Scientist: The target is a DUF2867 domain-containing protein.

Its sequence is: MSRQIAIPAAPCADAERILPGYQFADAYKVQAIHGVDAIASTRMAFAHMPLWMRVLIGARNRLGRLVGLKPAPKGGFPVVRESPDQVILGFDDKHLDFRVVVGVGGGFATVTTIVRWHNAWGRAYLAAIMPFHRAIAARVIEGVA

The starting minibinder is: SELDELIELIKDDPELAVMVLAGLANAAAFGGEGERRARRLIARIKRRLSRSYVRRARRYLERNRREFERLGFTARALDAVYRVLSQ

In silico complex, binder last:
Amino acid sequence: MSRQIAIPAAPCADAERILPGYQFADAYKVQAIHGVDAIASTRMAFAHMPLWMRVLIGARNRLGRLVGLKPAPKGGFPVVRESPDQVILGFDDKHLDFRVVVGVGGGFATVTTIVRWHNAWGRAYLAAIMPFHRAIAARVIEGVA
Amino acid sequence: SELDELIELIKDDPELAVMVLAGLANAAAFGGEGERRARRLIARIKRRLSRSYVRRARRYLERNRREFERLGFTARALDAVYRVLSQ
Repeated sequence: MSRQIAIPAAPCADAERILPGYQFADAYKVQAIHGVDAIASTRMAFAHMPLWMRVLIGARNRLGRLVGLKPAPKGGFPVVRESPDQVILGFDDKHLDFRVVVGVGGGFATVTTIVRWHNAWGRAYLAAIMPFHRAIAARVIEGVA
Repeated sequence: SELDELIELIKDDPELAVMVLAGLANAAAFGGEGERRARRLIARIKRRLSRSYVRRARRYLERNRREFERLGFTARALDAVYRVLSQ
């Protein structure tokens, strides 16, 4: 399996339906592996995180708890919906809601992040973790390829 | 504590230290109570770092500023972090 560098992509077309009123979305894609659906792609993307990525996630989570946000659950994010074409993970919090959407279609595996904040602190928190997100999100989908 | 655990993650990783401080500086730009909380946390974090480590983090920021900009930190946030690390 050749290693790919994820490139920016358009957020999934159904982002508004998945999280109505979202204010932020981005996406990254790699070429899909033939015969590997969204469920398998999600497992692959999250199964083998390198140490540097676990450290970044840990720092982001500790920063969130220090400023009063609900941390990511142990064992990963809850599954909102699962199908061969698309997996949606995420949860809601008093400051912001988010979804991570892994889709496979058109020869690509794409991860979309969707955020809806509820107040100024939710928006500020997103700004604080945005560079962590950019370092992590593209690399997560590269684990598929 | 959460702060103790955060310090353990960043104390040997200048890149991560800069990212944490610059993320807080990004958040502080929104003003209000969020700004005050972010500034207090920046001060608490810096106080927990040795002077030699603070110098290392500052030099790392100087040498790698373009990489932090590519990650999405604003010039304003990075300048703020540089001032904090310069005392």

All structures and outcomes here come from computational prediction rather than measurement, so real binding may differ.

What does Leu6Trp/Phe73Ile do to the binder?

Colleague: Predicted binding is much weaker. The binder's Leu6, in helix 1, rests against target Ala59 and Arg62, while its loop residue Phe73 meets target Pro131. The variant cannot be placed reliably on the target. Tryptophan may be too bulky, or the loop may miss its ring, but the two effects cannot be separated.

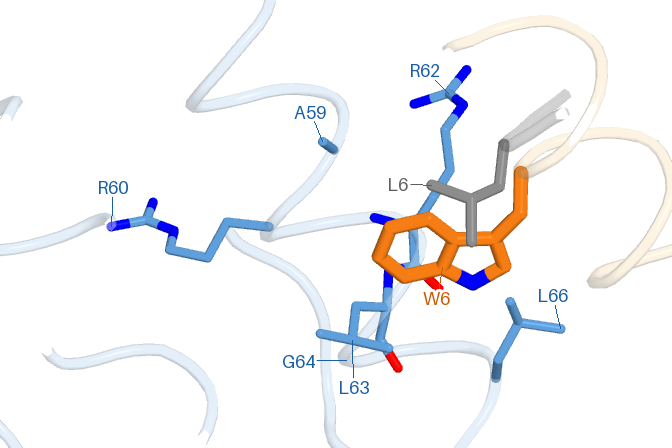
Leu6Trp overlaid on the earlier pose near target Ala59, Arg62, Leu63 and Leu66, with the old side chain gray, the new one orange and target residues blue. Only one of the repeated predictions is pictured each time, with dashes for its possible hydrogen bonds; the discussion ignores those that don't recur across predictions.

Scientist: How about Phe30Gly, in helix 2?

Colleague: That weakens predicted binding. Phe30 lies across target Arg123, Ala124 and Ala127, and without it the binding arrangement is uncertain. Glycine removes the side chain covering that patch and tends to loosen helices, either of which could explain the loss.

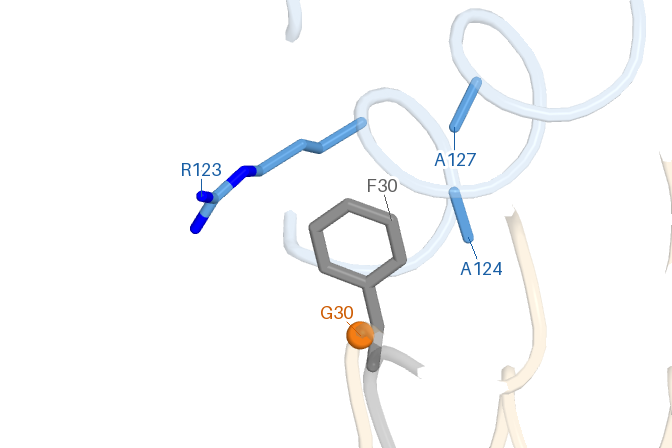
Phe30Gly beside target Arg123, Ala124 and Ala127.

Scientist: And Leu41Phe, in helix 3?

Colleague: Binding is predicted to be far weaker. Leu41 touches target Leu66, whereas the phenylalanine variant has no dependable placement. Both side chains are nonpolar, so the likely trouble is the size or shape of the rigid ring.

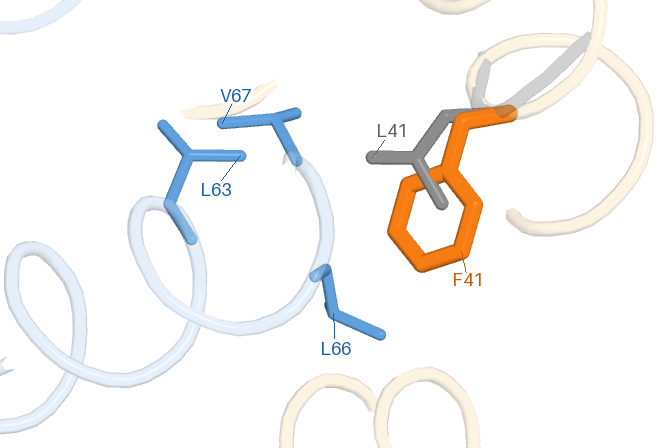
Leu41Phe overlaid on the earlier pose, with target Leu63, Leu66 and Val67.

Scientist: What happens with Gly34Pro, in the same helix?

Colleague: Predicted binding is stronger, and this variant replaces the start as the working design. Gly34 only grazes target Trp121, but proline sits against both Trp121 and Ala124. Its ring offers a compact nonpolar surface that suits an aromatic neighbor, and it may also steady the local backbone.

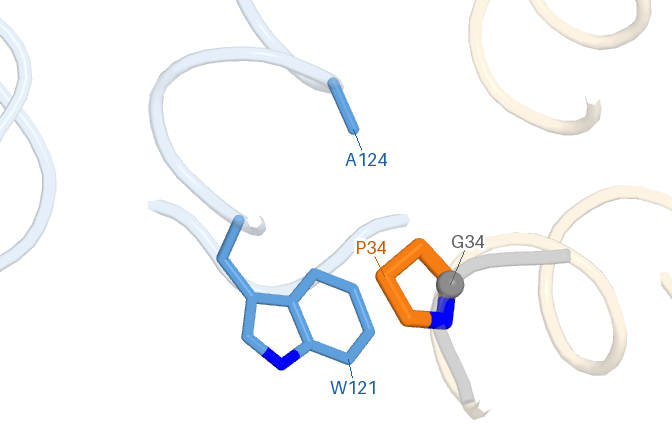
Gly34Pro next to target Trp121 and Ala124.

Scientist: Building on that, how does Leu16Phe/Leu71Asp fare?

Colleague: It gives much weaker predicted binding. In helix 2, binder residue 16 shifts from target Ala59 and Phe132 to Val55 and Leu56, and binder Leu9 also picks up Val55. In helix 4, residue 71 trades its contact with target Ala135 for a backbone hydrogen bond to Arg134. Putting a charge beside a nonpolar patch could be costly, though either swap may be responsible.

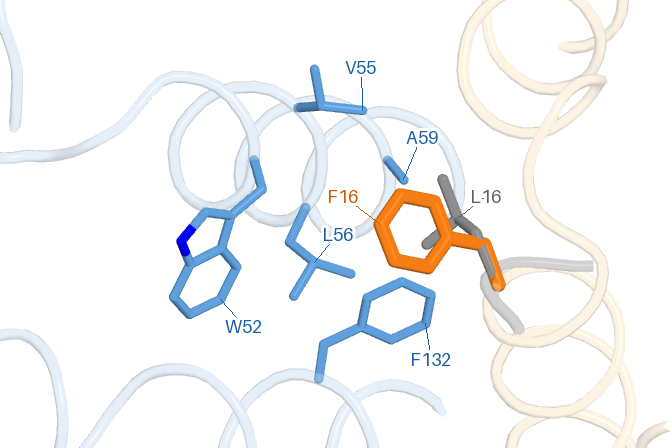
Leu16Phe among target Trp52, Val55, Leu56, Ala59 and Phe132.

Scientist: What about Leu24Tyr, in helix 2?

Colleague: The prediction is for far weaker binding. Leu24 meets target Leu63, one leucine against another, and with tyrosine no clear binding arrangement emerges. The site probably lacks room for the ring or a partner for its hydroxyl.

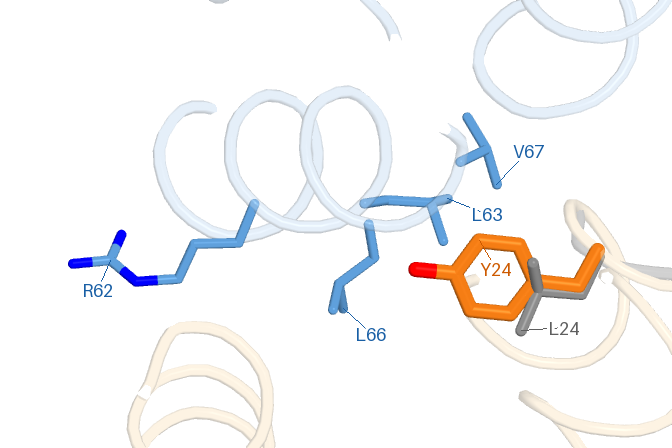
Leu24Tyr overlaid on the earlier pose, near target Arg62, Leu63, Leu66 and Val67.

Scientist: And next door, Gly23Ile?

Colleague: Modelled binding is much weaker. Gly23 makes only faint contact with target Ala127 and Ala128, and the isoleucine variant cannot be positioned with confidence. My inference is that glycine lets the binder and target helices approach closely, while a branched side chain holds them apart.

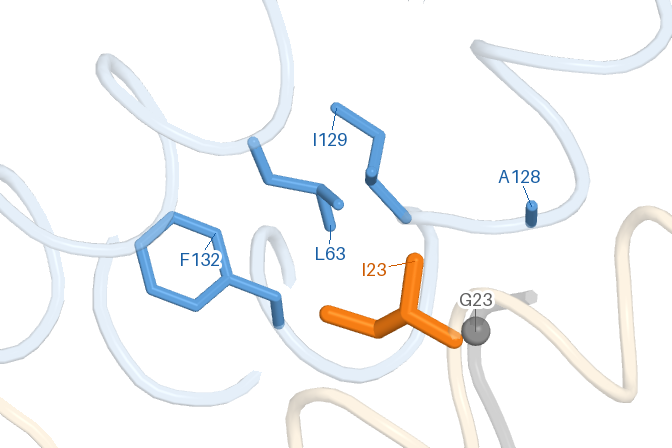
Gly23Ile with target Leu63, Ala128, Ile129 and Phe132.

Scientist: Back in helix 1, what does Leu9Tyr do?

Colleague: Predicted binding is about the same. Leu9 already lies against target Gly58, Ala59 and Arg62. Tyrosine keeps those contacts and reaches Val55, so the position appears to have room, but the added contact brings no clear benefit. The working design keeps leucine.

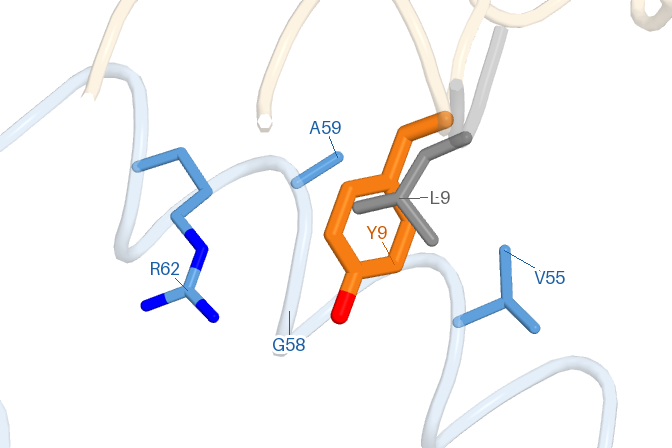
Leu9Tyr alongside target Val55, Gly58, Ala59 and Arg62.

Scientist: How does Leu6Gln compare?

Colleague: It is expected to bind much more weakly. In the working design, Leu6 nestles among target Ala59, Arg62 and Leu66, and with glutamine the complex becomes uncertain. Glutamine is similar in size but polar, which suggests that this spot needs a nonpolar side chain. The earlier tryptophan variant hints that size matters too, although it carries a second swap.

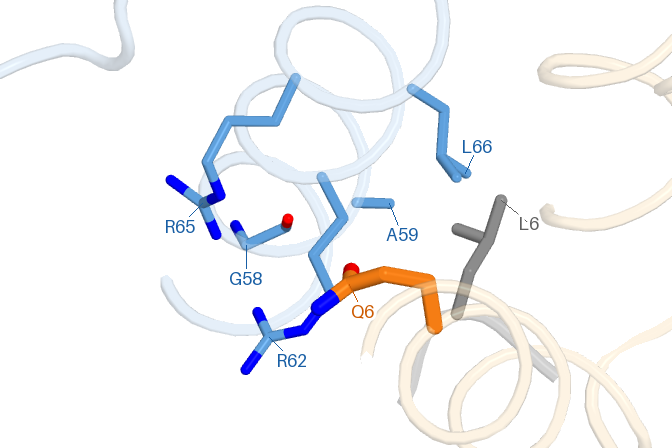
Leu6Gln overlaid on the earlier pose, with target Gly58, Ala59, Arg62, Arg65 and Leu66.

Scientist: What comes of Ala27Phe, in helix 2?

Colleague: Predicted binding is much stronger, so Phe27 joins Pro34 in the working design. Alanine reaches only target Ala124. Phenylalanine keeps that contact and adds Val67, Trp121, Tyr125 and Ala128, apparently filling a nonpolar pocket between target helices. That seems to outweigh the loss of contact between binder Leu16 and target Phe132.

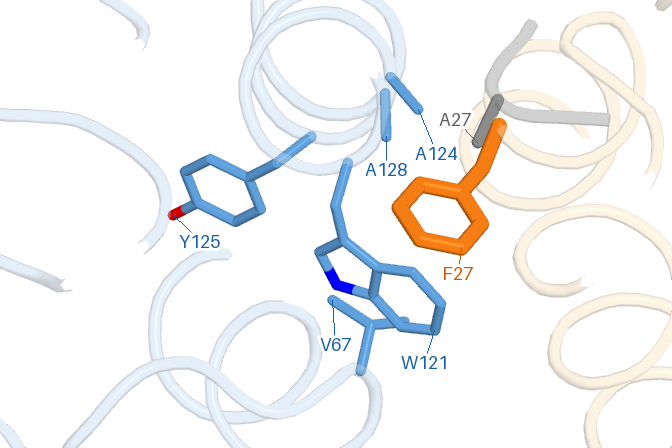
Ala27Phe among target Val67, Trp121, Ala124, Tyr125 and Ala128.

Scientist: What if that position changes again, with Phe27Ile?

Colleague: Binding comes out weaker in the prediction. Isoleucine retains target Ala124 and Ala128 but loses Val67, Trp121 and Tyr125. Elsewhere, binder Leu3 comes off target Leu66, and binder Glu33 off Trp121. Being nonpolar is apparently not enough to replace the ring's reach and flat face, and Phe27 stays.

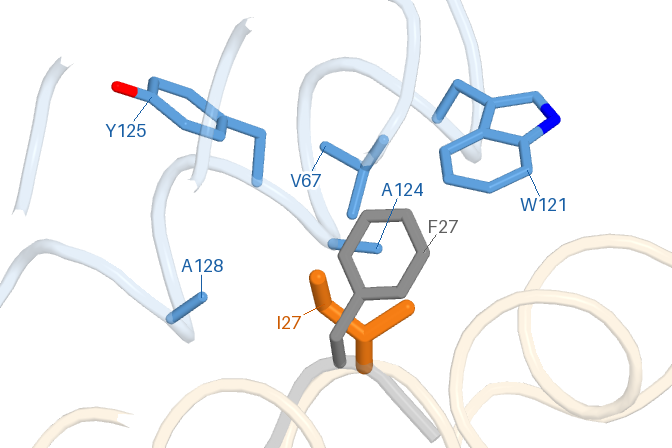
Phe27Ile with target Val67, Trp121, Ala124, Tyr125 and Ala128.

Scientist: And Met19Phe/Ala22Gly, both in helix 2?

Colleague: Together they strengthen predicted binding, and both enter the working design. Met19 touches target Leu56 and Phe132, while Phe19 covers those plus Pro131 and Ala135. Residue 22 has no consistent target contact before or after. The gain comes despite binder Leu3 and Leu6 losing target Leu66, and binder Leu16 losing Ala59. The ring's broader nonpolar coverage is a plausible cause, but neither swap is tested alone.

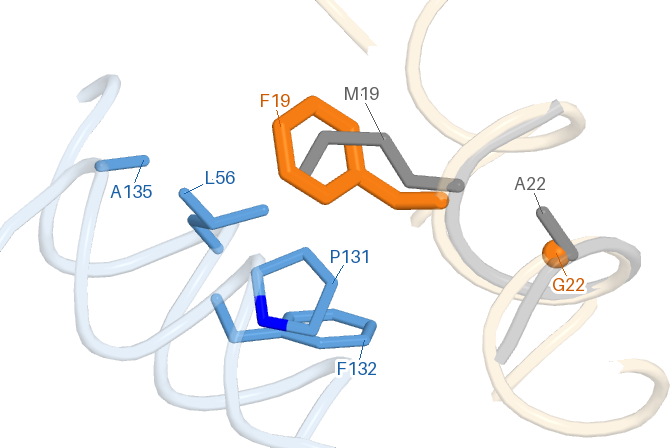
Met19Phe/Ala22Gly with target Leu56, Pro131, Phe132 and Ala135.

Scientist: What is the effect of Phe27Leu/Phe30Leu?

Colleague: Much weaker binding is predicted. Leu27 keeps only target Val67 and Ala124, and Leu30 keeps Ala124 while losing Arg123 and Ala127. Binder Asn26 also stops resting against Ala127, and binder Arg37 moves its hydrogen bond from the backbone of target Leu66 to that of Val67. The leucines seem too small to cover this surface, though each one's share of the loss is unknown.

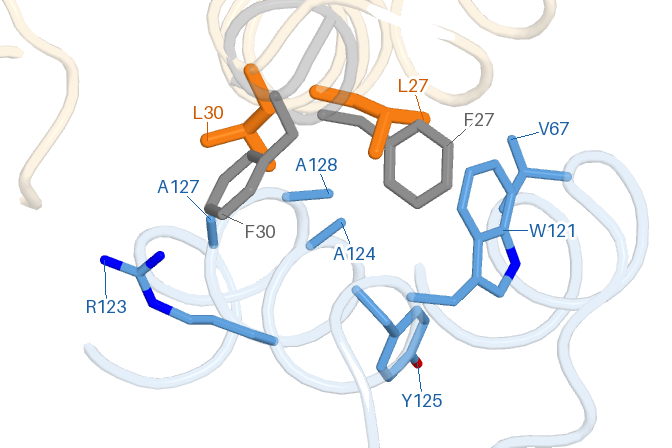
Phe27Leu/Phe30Leu beside target Val67, Trp121, Arg123, Ala124, Tyr125, Ala127 and Ala128.

Scientist: How about Glu2Asp/Phe27Lys?

Colleague: That pair makes computed binding far weaker. Glu2, in helix 1, forms salt bridges with target Arg62 and Arg65, and Phe27 occupies the pocket by Trp121 and Tyr125. The variant has no trustworthy placement from which to read new contacts. Lysine would bring a charge into nonpolar surroundings, and aspartate has less reach toward the arginines, so both could contribute.

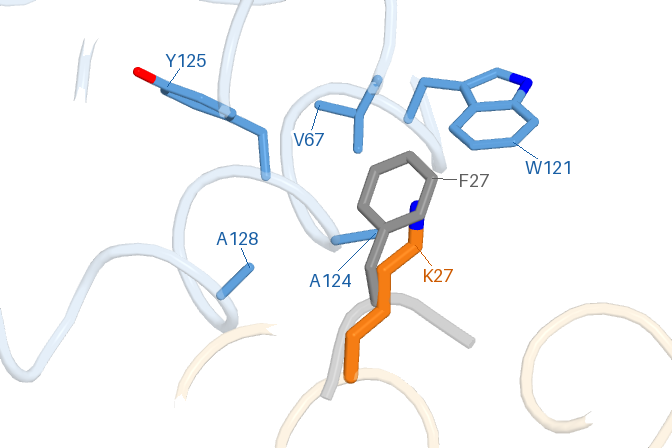
Phe27Lys among target Val67, Trp121, Ala124, Tyr125 and Ala128.

Scientist: What does Phe73Tyr do in the loop?

Colleague: It leaves predicted binding essentially unchanged. Either ring rests on target Pro131, although binder Phe19 loses its own contact with that proline in the variant. The hydroxyl seems tolerated without adding anything useful, and the working design retains Phe73.

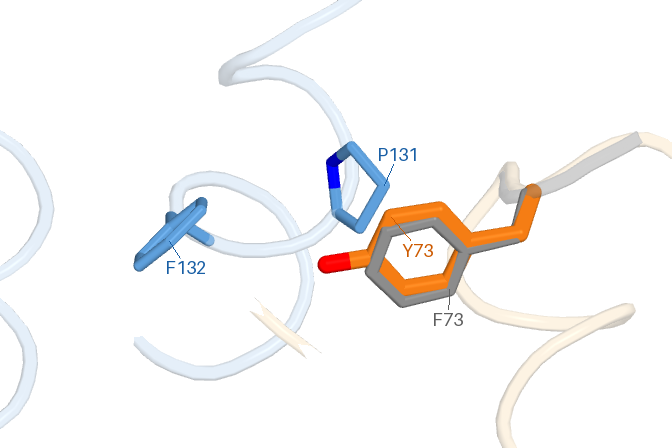
Phe73Tyr near target Pro131 and Phe132.

Scientist: And Glu5Gln, in helix 1?

Colleague: There is little change in predicted binding. Glu5 lies against target Arg62 and forms a salt bridge with it. Glutamine stays in contact and makes a hydrogen bond instead, which suggests that a neutral polar partner is enough here. The swap is not carried forward.

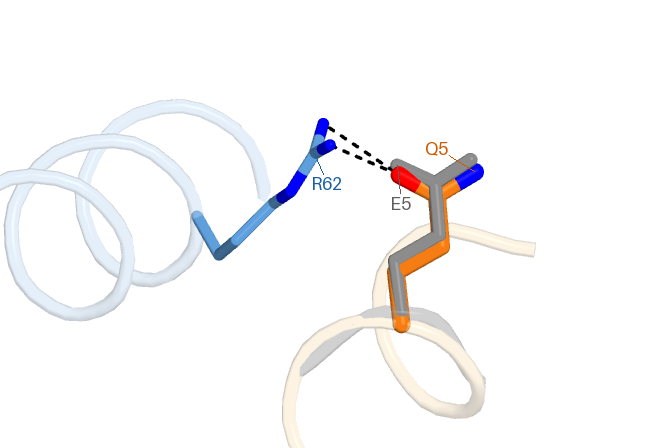
Glu5Gln beside target Arg62.

Scientist: What happens with Glu2Trp?

Colleague: Predicted binding becomes much weaker. Tryptophan lies against target Arg62 and Arg65, but gives up glutamate's salt bridges to them and its contact with Leu66. Binder Glu5 also loses its packing against Arg62. New contacts appear from binder Leu16 to target Val55 and from binder Arg37 to Leu66, along with a backbone hydrogen bond from binder Leu71 to Arg134. They apparently cannot make up for the lost charge pairing, and Glu2 stays.

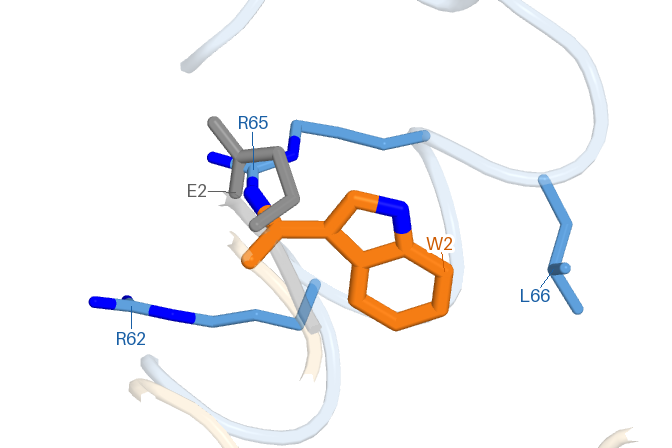
Glu2Trp with target Arg62, Arg65 and Leu66.

Scientist: Which design is best overall?

Colleague: The one carrying Met19Phe/Ala22Gly/Ala27Phe/Gly34Pro. Its predicted binding is much stronger than that of the start, and its interface is modelled with confidence.

Its sequence is: SELDELIELIKDDPELAVFVLGGLANFAAFGGEPERRARRLIARIKRRLSRSYVRRARRYLERNRREFERLGFTARALDAVYRVLSQ

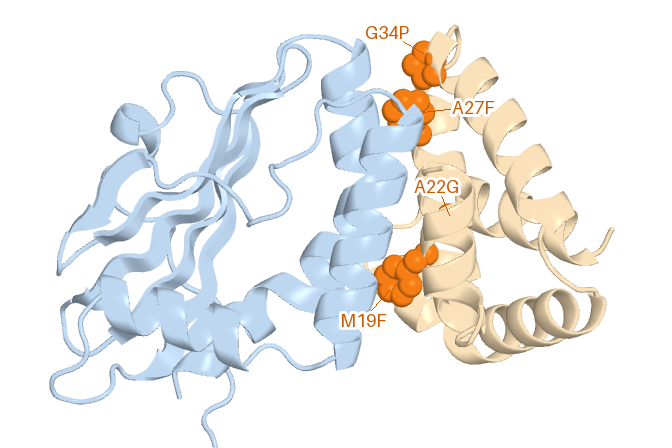
The whole final complex, with the target pale blue, the binder pale orange and the side chains that differ from the start as orange spheres.

Scientist: So what does this target want from a binder?

Colleague: The predictions favor broad nonpolar coverage of its helices, led by aromatic rings on binder helix 2. The clearest case is Phe27, among target Val67, Trp121, Ala124, Tyr125 and Ala128, where alanine and isoleucine both do less well. Phe30 covers target Arg123, Ala124 and Ala127. Phe19, favored in combination with Gly22, spans target Leu56, Pro131, Phe132 and Ala135. In helix 3, Pro34 is preferred to glycine beside target Trp121.

Around these, the predictions favor leucine at binder positions 6, 24 and 41, glycine at 23, and glutamate at 2 to pair with target Arg62 and Arg65. There is more freedom at binder position 5, which accepts glutamine, and at 9 and 73, which accept tyrosine.

They argue against shrinking the rings at 27 and 30, adding bulk at 23, 24 or 41, making 6 polar, or trading the charge at 2 for a large ring. Charges at 27 and 71 also look unfavorable, though that evidence comes only from paired swaps.